User: A phenylalanine sits on a loop in the binding site of UPF0045 protein ECM15, from Eremothecium gossypii. How does my minibinder meet it and its surroundings?

Target: MSKLHTLVDICMVPLGTSSPSVSDYVTKIEKRIRESHLKSTMHSFGTTIEGPWDEVMSLIGQLHEYSHELGYVRIHTEMRLGTRTDKQQTAQDKVDVVEKKLSDY

Starting binder: QSAAEEAVEYIYNWFLENGGIYTEADVKKFYELIKDVDEDELAAYFQEKDDIALMRLYVSILFFKLQ

This is the structural model for those sequences.
């Protein structure tokens, strides 16, 4: 088990048939990421996910399994992943989460 | 040609002419082009090109839409 602090920028691309539609697929994946309790930020080229290594990698695996359950037989995933050991990221995460919740209201 | 097929052909030709390089400003431009076009038809025409890099562009347009 690794709790190594991890930041990944991920873009999951469904290939093959378009059922569900790609738009519905992208929405469902982003919803699942947001439900995961890991800090995440969606942007135009993907979604950043931040947390302990094992939790981040477990979520990514679950998202692939979910993608196949939805009907896509091929998923192309691009990731840029980094780790660091020189910063405990707890206070800033809480501030960022509060600010995001306020902007959503 | 349907509106979806025309849009995908335009985007793909542009994509190829630009060497597969695009910016967030390009993504915004493409979103404006396709925002009123049927999404099921768009997906079918994008997938028909069988080009992973093009599909990645389409997903980026959808990320822009969801923001």
């Amino acid at each position: 088990m690794s709790k190594l602090h991890t930041l990944v920028d991920i873009c999951m691309v469904p290939l093959g048939t378009s059922s569900p539609s790609v738009s519905d697929y992208v929405t469902k994946i982003e919803k699942r990421i947001r439900e995961s309790h890991l800090k995440s930020t969606m942007h135009s080229f993907g979604t950043t996910i931040e947390g302990p290594w094992d939790e981040v990698m477990s979520l990514i695996g679950q998202l692939h399994e979910y993608s196949h359950e939805l009907g896509y037989v091929r998923i192309h995933t691009e990731m840029r992943l980094g780790t660091r050991t020189d910063k405990q990221q707890t206070a800033q995460d809480k501030v960022d989460v509060v600010e995001k919740k306020l902007s959503d209201y | 040609q349907s509106a979806a097929e025309e849009a995908v052909e335009y985007i793909y030709n542009w994509f190829l002419e630009n060497g597969g390089i695009y910016t967030e400003a390009d993504v915004k431009k493409f979103y404006e082009l396709i925002k009123d076009v049927d999404e099921d038809e768009l997906a079918a025409y994008f997938q028909e090109k069988d080009d992973i890099a093009l599909m990645r562009l389409y997903v980026s347009i959808l990320f822009f839409k969801l923001q």

Reply: The structures and binding effects described here all come from computation, not measurement. That residue is the target's Phe45, and the binder's Tyr22, Glu24 and Val27 gather around it. The binder's fourth helix covers a hydrophobic stretch including target Val13, Leu15, Val22, Val26 and Met42, and its Arg56 forms a salt bridge with target Glu78. Each round is compared with the parent, the best design so far.

User: What happens with phenylalanine in place of the binder's Leu62?

Reply: Predicted binding is about the same, so the parent stays. In the fourth helix, leucine touches target Val22 and Ser23, and the larger ring also reaches Val26. Elsewhere, binder Glu39 shifts its hydrogen bond from target Ser23 to Ser21, and binder Gln47 loses its bond to the backbone of target Pro14.

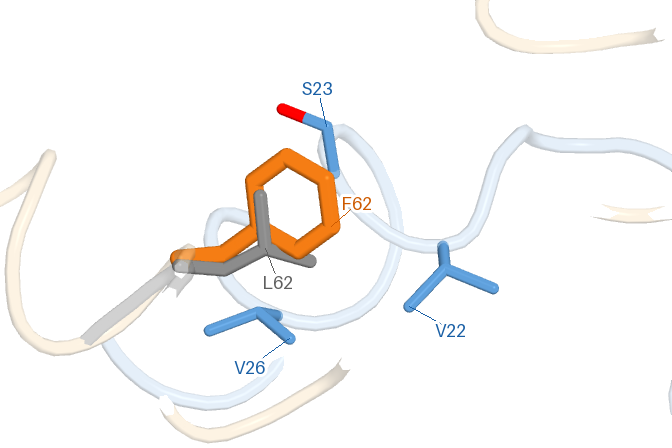
Phenylalanine (orange) in place of Leu62 (gray), with target Val22, Ser23 and Val26 in blue. Dashes in these pictures mark polar contacts in a single prediction; the text follows the consensus of the predictions, so the two can differ.

User: And that same edit together with leucine in place of Phe63?

Reply: The pair ranks higher and becomes the parent. Phe62 again reaches target Val26, while Leu63 keeps the old ring's target neighbours, including Val26, Glu30, Met42 and Phe45. Since Phe62 alone made little difference, Leu63 seems to matter, though it may need Phe62 beside it. Perhaps the smaller side chain fits more easily; the contacts alone don't explain the gain.

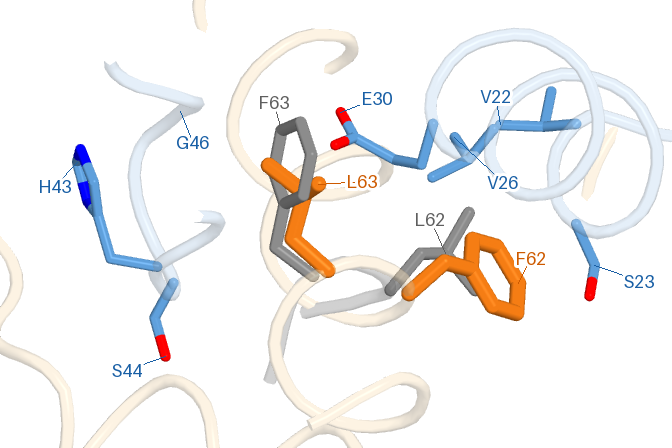
Phenylalanine in place of Leu62 and leucine in place of Phe63, with target Val22, Val26, Glu30 and Ser44.

User: What about valine in place of Ile52?

Reply: The ranking hardly moves, and Ile52 stays. Both branched side chains rest against target Leu15 and His76 from the fourth helix, so isoleucine's extra carbon appears dispensable.

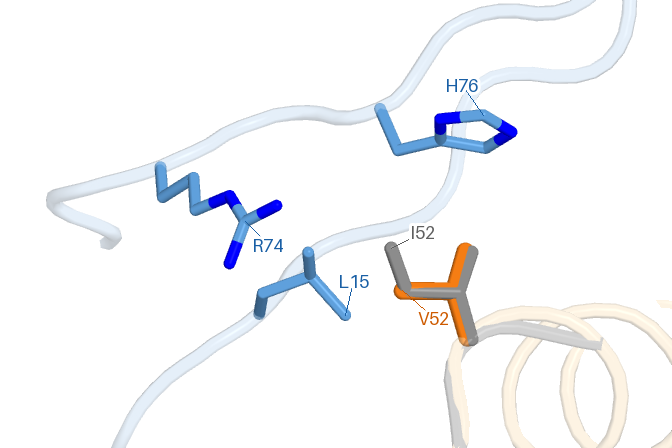
Valine in place of Ile52, with target Leu15, Arg74 and His76.

User: How does lysine in place of Ala3 fare?

Reply: Predicted binding is weaker, and the edit is dropped. Neither residue makes lasting contact with the target from this spot in the first helix. The binder's third helix gains contacts with target Thr17 and Ser18, but these don't explain the decline.

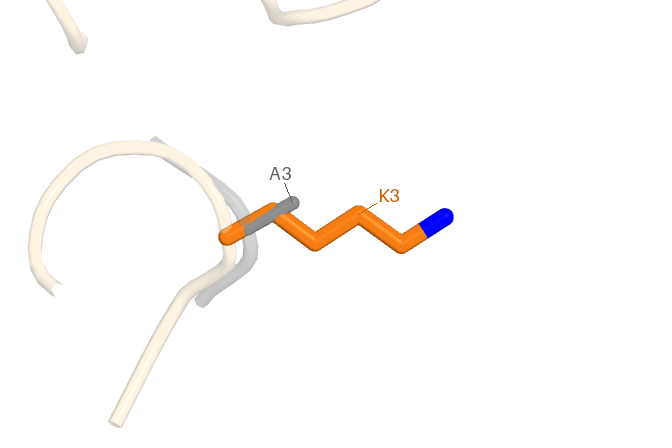
Lysine in place of Ala3, with no target residue near enough to show.

User: What does leucine in place of Tyr58 do?

Reply: It ranks level with the parent, which keeps Tyr58. Either side chain meets target Val22 from the fourth helix, suggesting that this contact doesn't require a ring. Elsewhere, binder Glu39 regains its hydrogen bond to target Ser23, while binder Glu24 loses its bond to target Ser44.

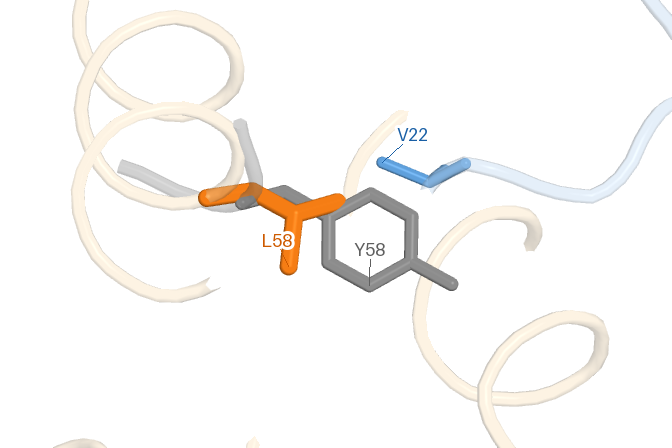
Leucine in place of Tyr58, with target Val22.

User: And methionine in place of Gln47?

Reply: The modelled interface improves, and Met47 is carried forward. Glutamine, in the third helix, hydrogen-bonds to the backbone of target Gly16. Methionine gives that up and lies against target Thr17, Ser18 and Tyr72. A flexible, nonpolar chain beside the tyrosine ring may be worth more than a hydrogen bond for which water competes.

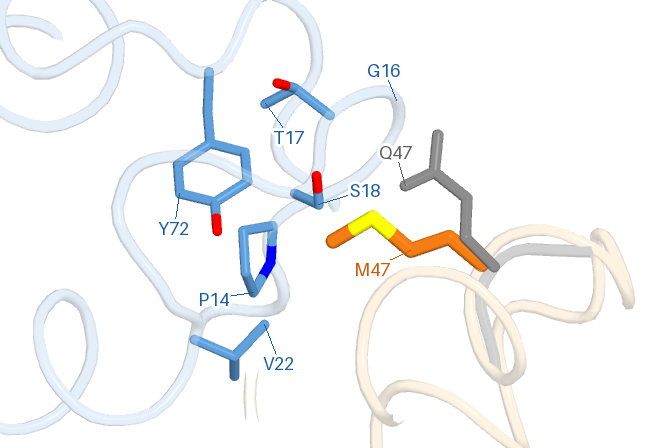
Methionine in place of Gln47, with target Gly16, Thr17, Ser18 and Tyr72.

User: What comes of aspartate in place of Ala43?

Reply: Predicted binding is stronger, so Asp43 joins the parent. Alanine, also in the third helix, only grazes target Ser18 and Val22. Aspartate sits against Val22 and hydrogen-bonds to its backbone. A carboxylate is a good partner for an exposed backbone NH, which plausibly explains the gain. Binder Leu66 also picks up contact with target Glu30.

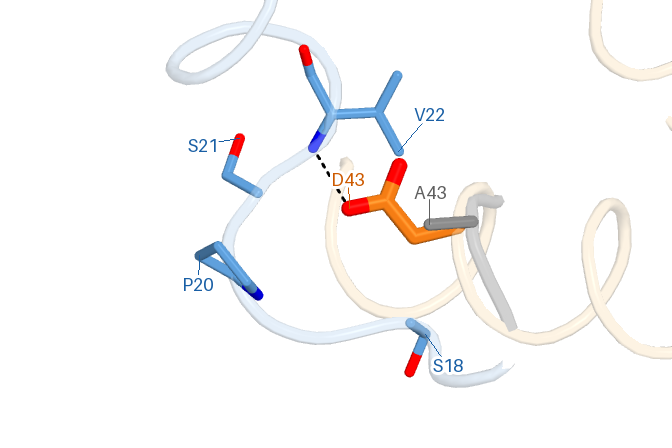
Aspartate in place of Ala43, with target Ser18, Pro20, Ser21 and Val22.

User: How about isoleucine in place of Leu63?

Reply: There is no real change in predicted binding, and Leu63 remains. Isoleucine keeps target Met42 and Ser44 but loses Val26, Glu30, Phe45 and Gly46, perhaps because it branches closer to the backbone. A new hydrogen bond from binder Gln67 to the backbone of target His43 may compensate.

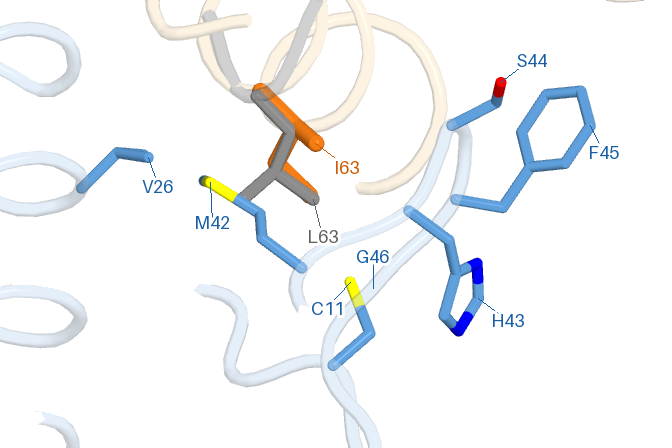
Isoleucine in place of Leu63, with target Val26, Met42, Ser44 and Phe45.

User: And arginine in place of Leu63?

Reply: This round also ranks alongside the parent, which is retained. Arginine gives up leucine's contacts with target Val26 and Phe45. It forms a salt bridge with target Glu30 and hydrogen bonds to target Thr47 and the backbones of His43 and Gly46. Those bonds may only just repay the cost of taking a charged group out of water.

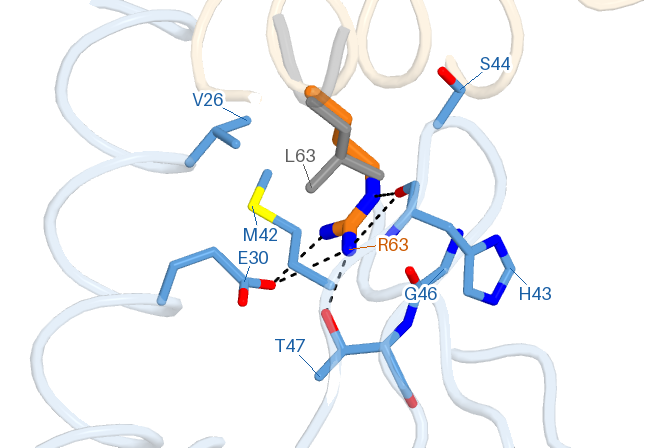
Arginine in place of Leu63, with target Glu30, His43, Gly46 and Thr47.

User: What happens with phenylalanine in place of Met55?

Reply: The modelled interface deteriorates, so Met55 stays. From the fourth helix, methionine leans on target Leu15, whereas the ring contacts target Val13 and Val22 instead. A rigid, bulky group may suit this space less well than a flexible chain, although both are hydrophobic.

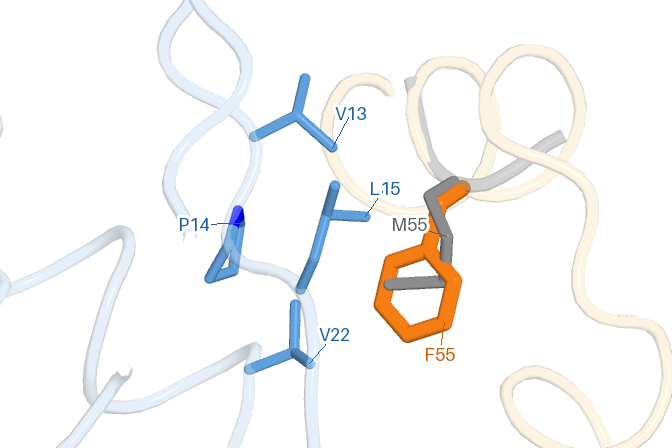
Phenylalanine in place of Met55, with target Val13, Pro14, Leu15 and Val22.

User: What about isoleucine in place of Val27?

Reply: The design ranks higher and becomes the parent. Both residues touch target Phe45 from the second helix, and with isoleucine present, binder Glu24 and Leu63 no longer touch that ring. The extra carbon may cover it more snugly, although it reaches no new target residue.

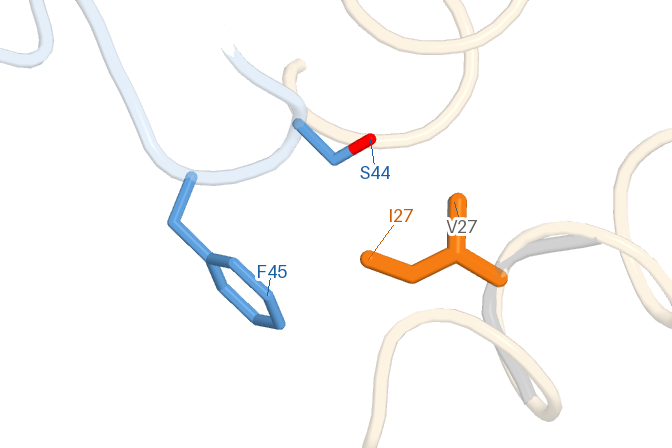
Isoleucine in place of Val27, with target Ser44 and Phe45.

User: And asparagine in place of Ile27?

Reply: Predicted binding is far weaker, and Ile27 is kept. The binder can no longer be placed reliably on the target, so there are no new contacts to interpret. A polar amide is probably a poor substitute for a hydrocarbon against target Phe45, and it might also unsettle the binder's helix.

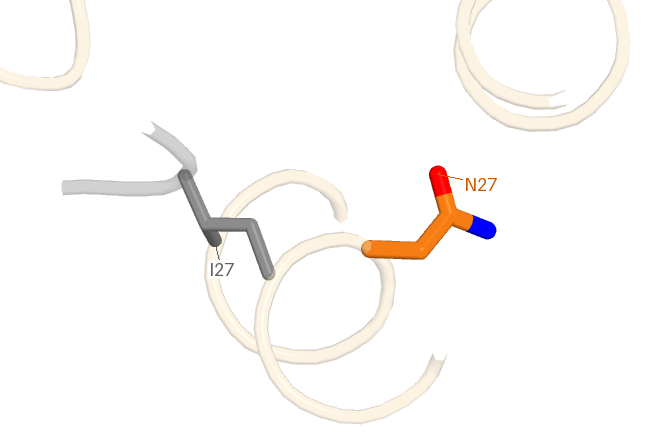
Asparagine in place of Ile27, with the old binder overlaid on the new pose and no target residue near enough to show.

User: How does threonine in place of Phe64 do?

Reply: The ranking is essentially unchanged, as is the parent. Phenylalanine, in the fourth helix, merely brushes target Ser44, while threonine hydrogen-bonds to it. However, binder Arg56 now lies near target Arg80, and repulsion between them may offset the new bond.

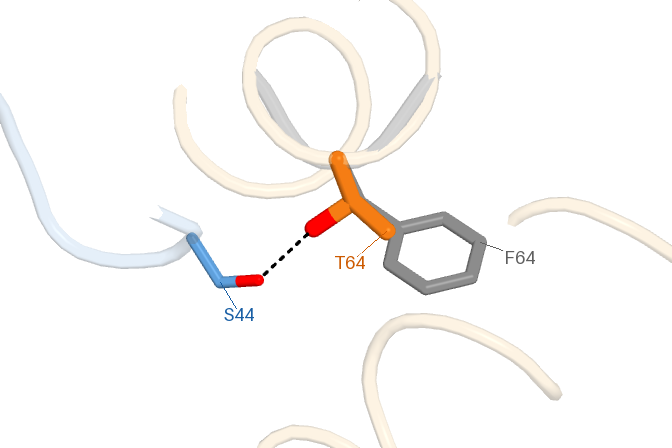
Threonine in place of Phe64, with target Ser44.

User: What does phenylalanine in place of Met47 give?

Reply: Predicted binding holds about steady, and Met47 stays. In this parent, methionine touches target Gly16, Thr17 and Tyr72. The ring keeps those and adds Leu15 and Val22, but binder Met55 loses its own contact with Leu15, so the changes may cancel.

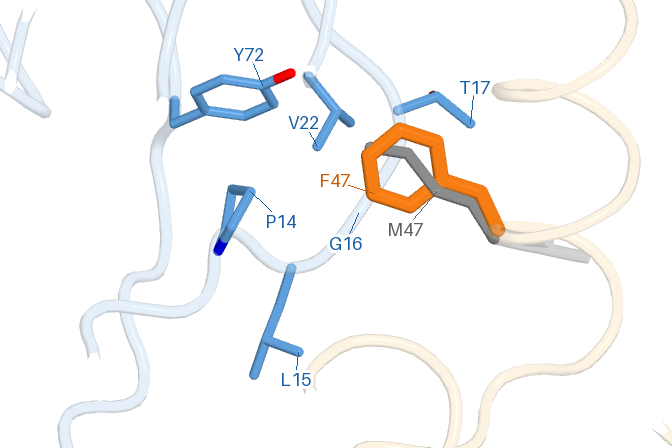
Phenylalanine in place of Met47, with target Leu15, Gly16, Thr17, Val22 and Tyr72.

User: Which design is best overall?

Reply: The one carrying Ile27, Asp43, Met47, Phe62 and Leu63 ranks far higher than the start, and its interface is predicted with confidence.

Its sequence: QSAAEEAVEYIYNWFLENGGIYTEADIKKFYELIKDVDEDELDAYFMEKDDIALMRLYVSIFLFKLQ

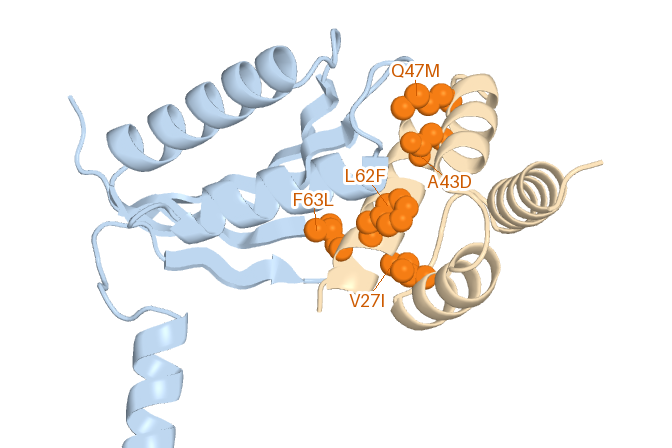
The final complex, with the target pale blue, the binder pale orange and the side chains that differ from the start as orange spheres.

User: So what does this target want from a binder?

Reply: The predictions favor hydrophobic cover for target Phe45, from binder Tyr22 and especially position 27, where isoleucine outranks valine. They also favor a largely nonpolar helix face: binder Ile52 and Met55 on target Leu15, and binder Tyr58, Val59, Phe62, Leu63 and Leu66 across target Val13, Val22, Val26 and Met42. Position 63 is tolerant, accepting isoleucine, or arginine with polar partners. At binder position 47, methionine or phenylalanine suits the patch by target Tyr72.

Polar side chains have specific partners in the modelled complex. Binder Asp43 bonds to the backbone of target Val22, binder Arg56 pairs with target Glu78, and binder Glu24, Ser60 and Gln67 bond to target Ser44, though only Asp43 is tested by an edit.

The predictions argue against asparagine at binder position 27 above all, and also against phenylalanine at 55 and lysine at 3. They give little reward for new contacts that come at the expense of existing ones.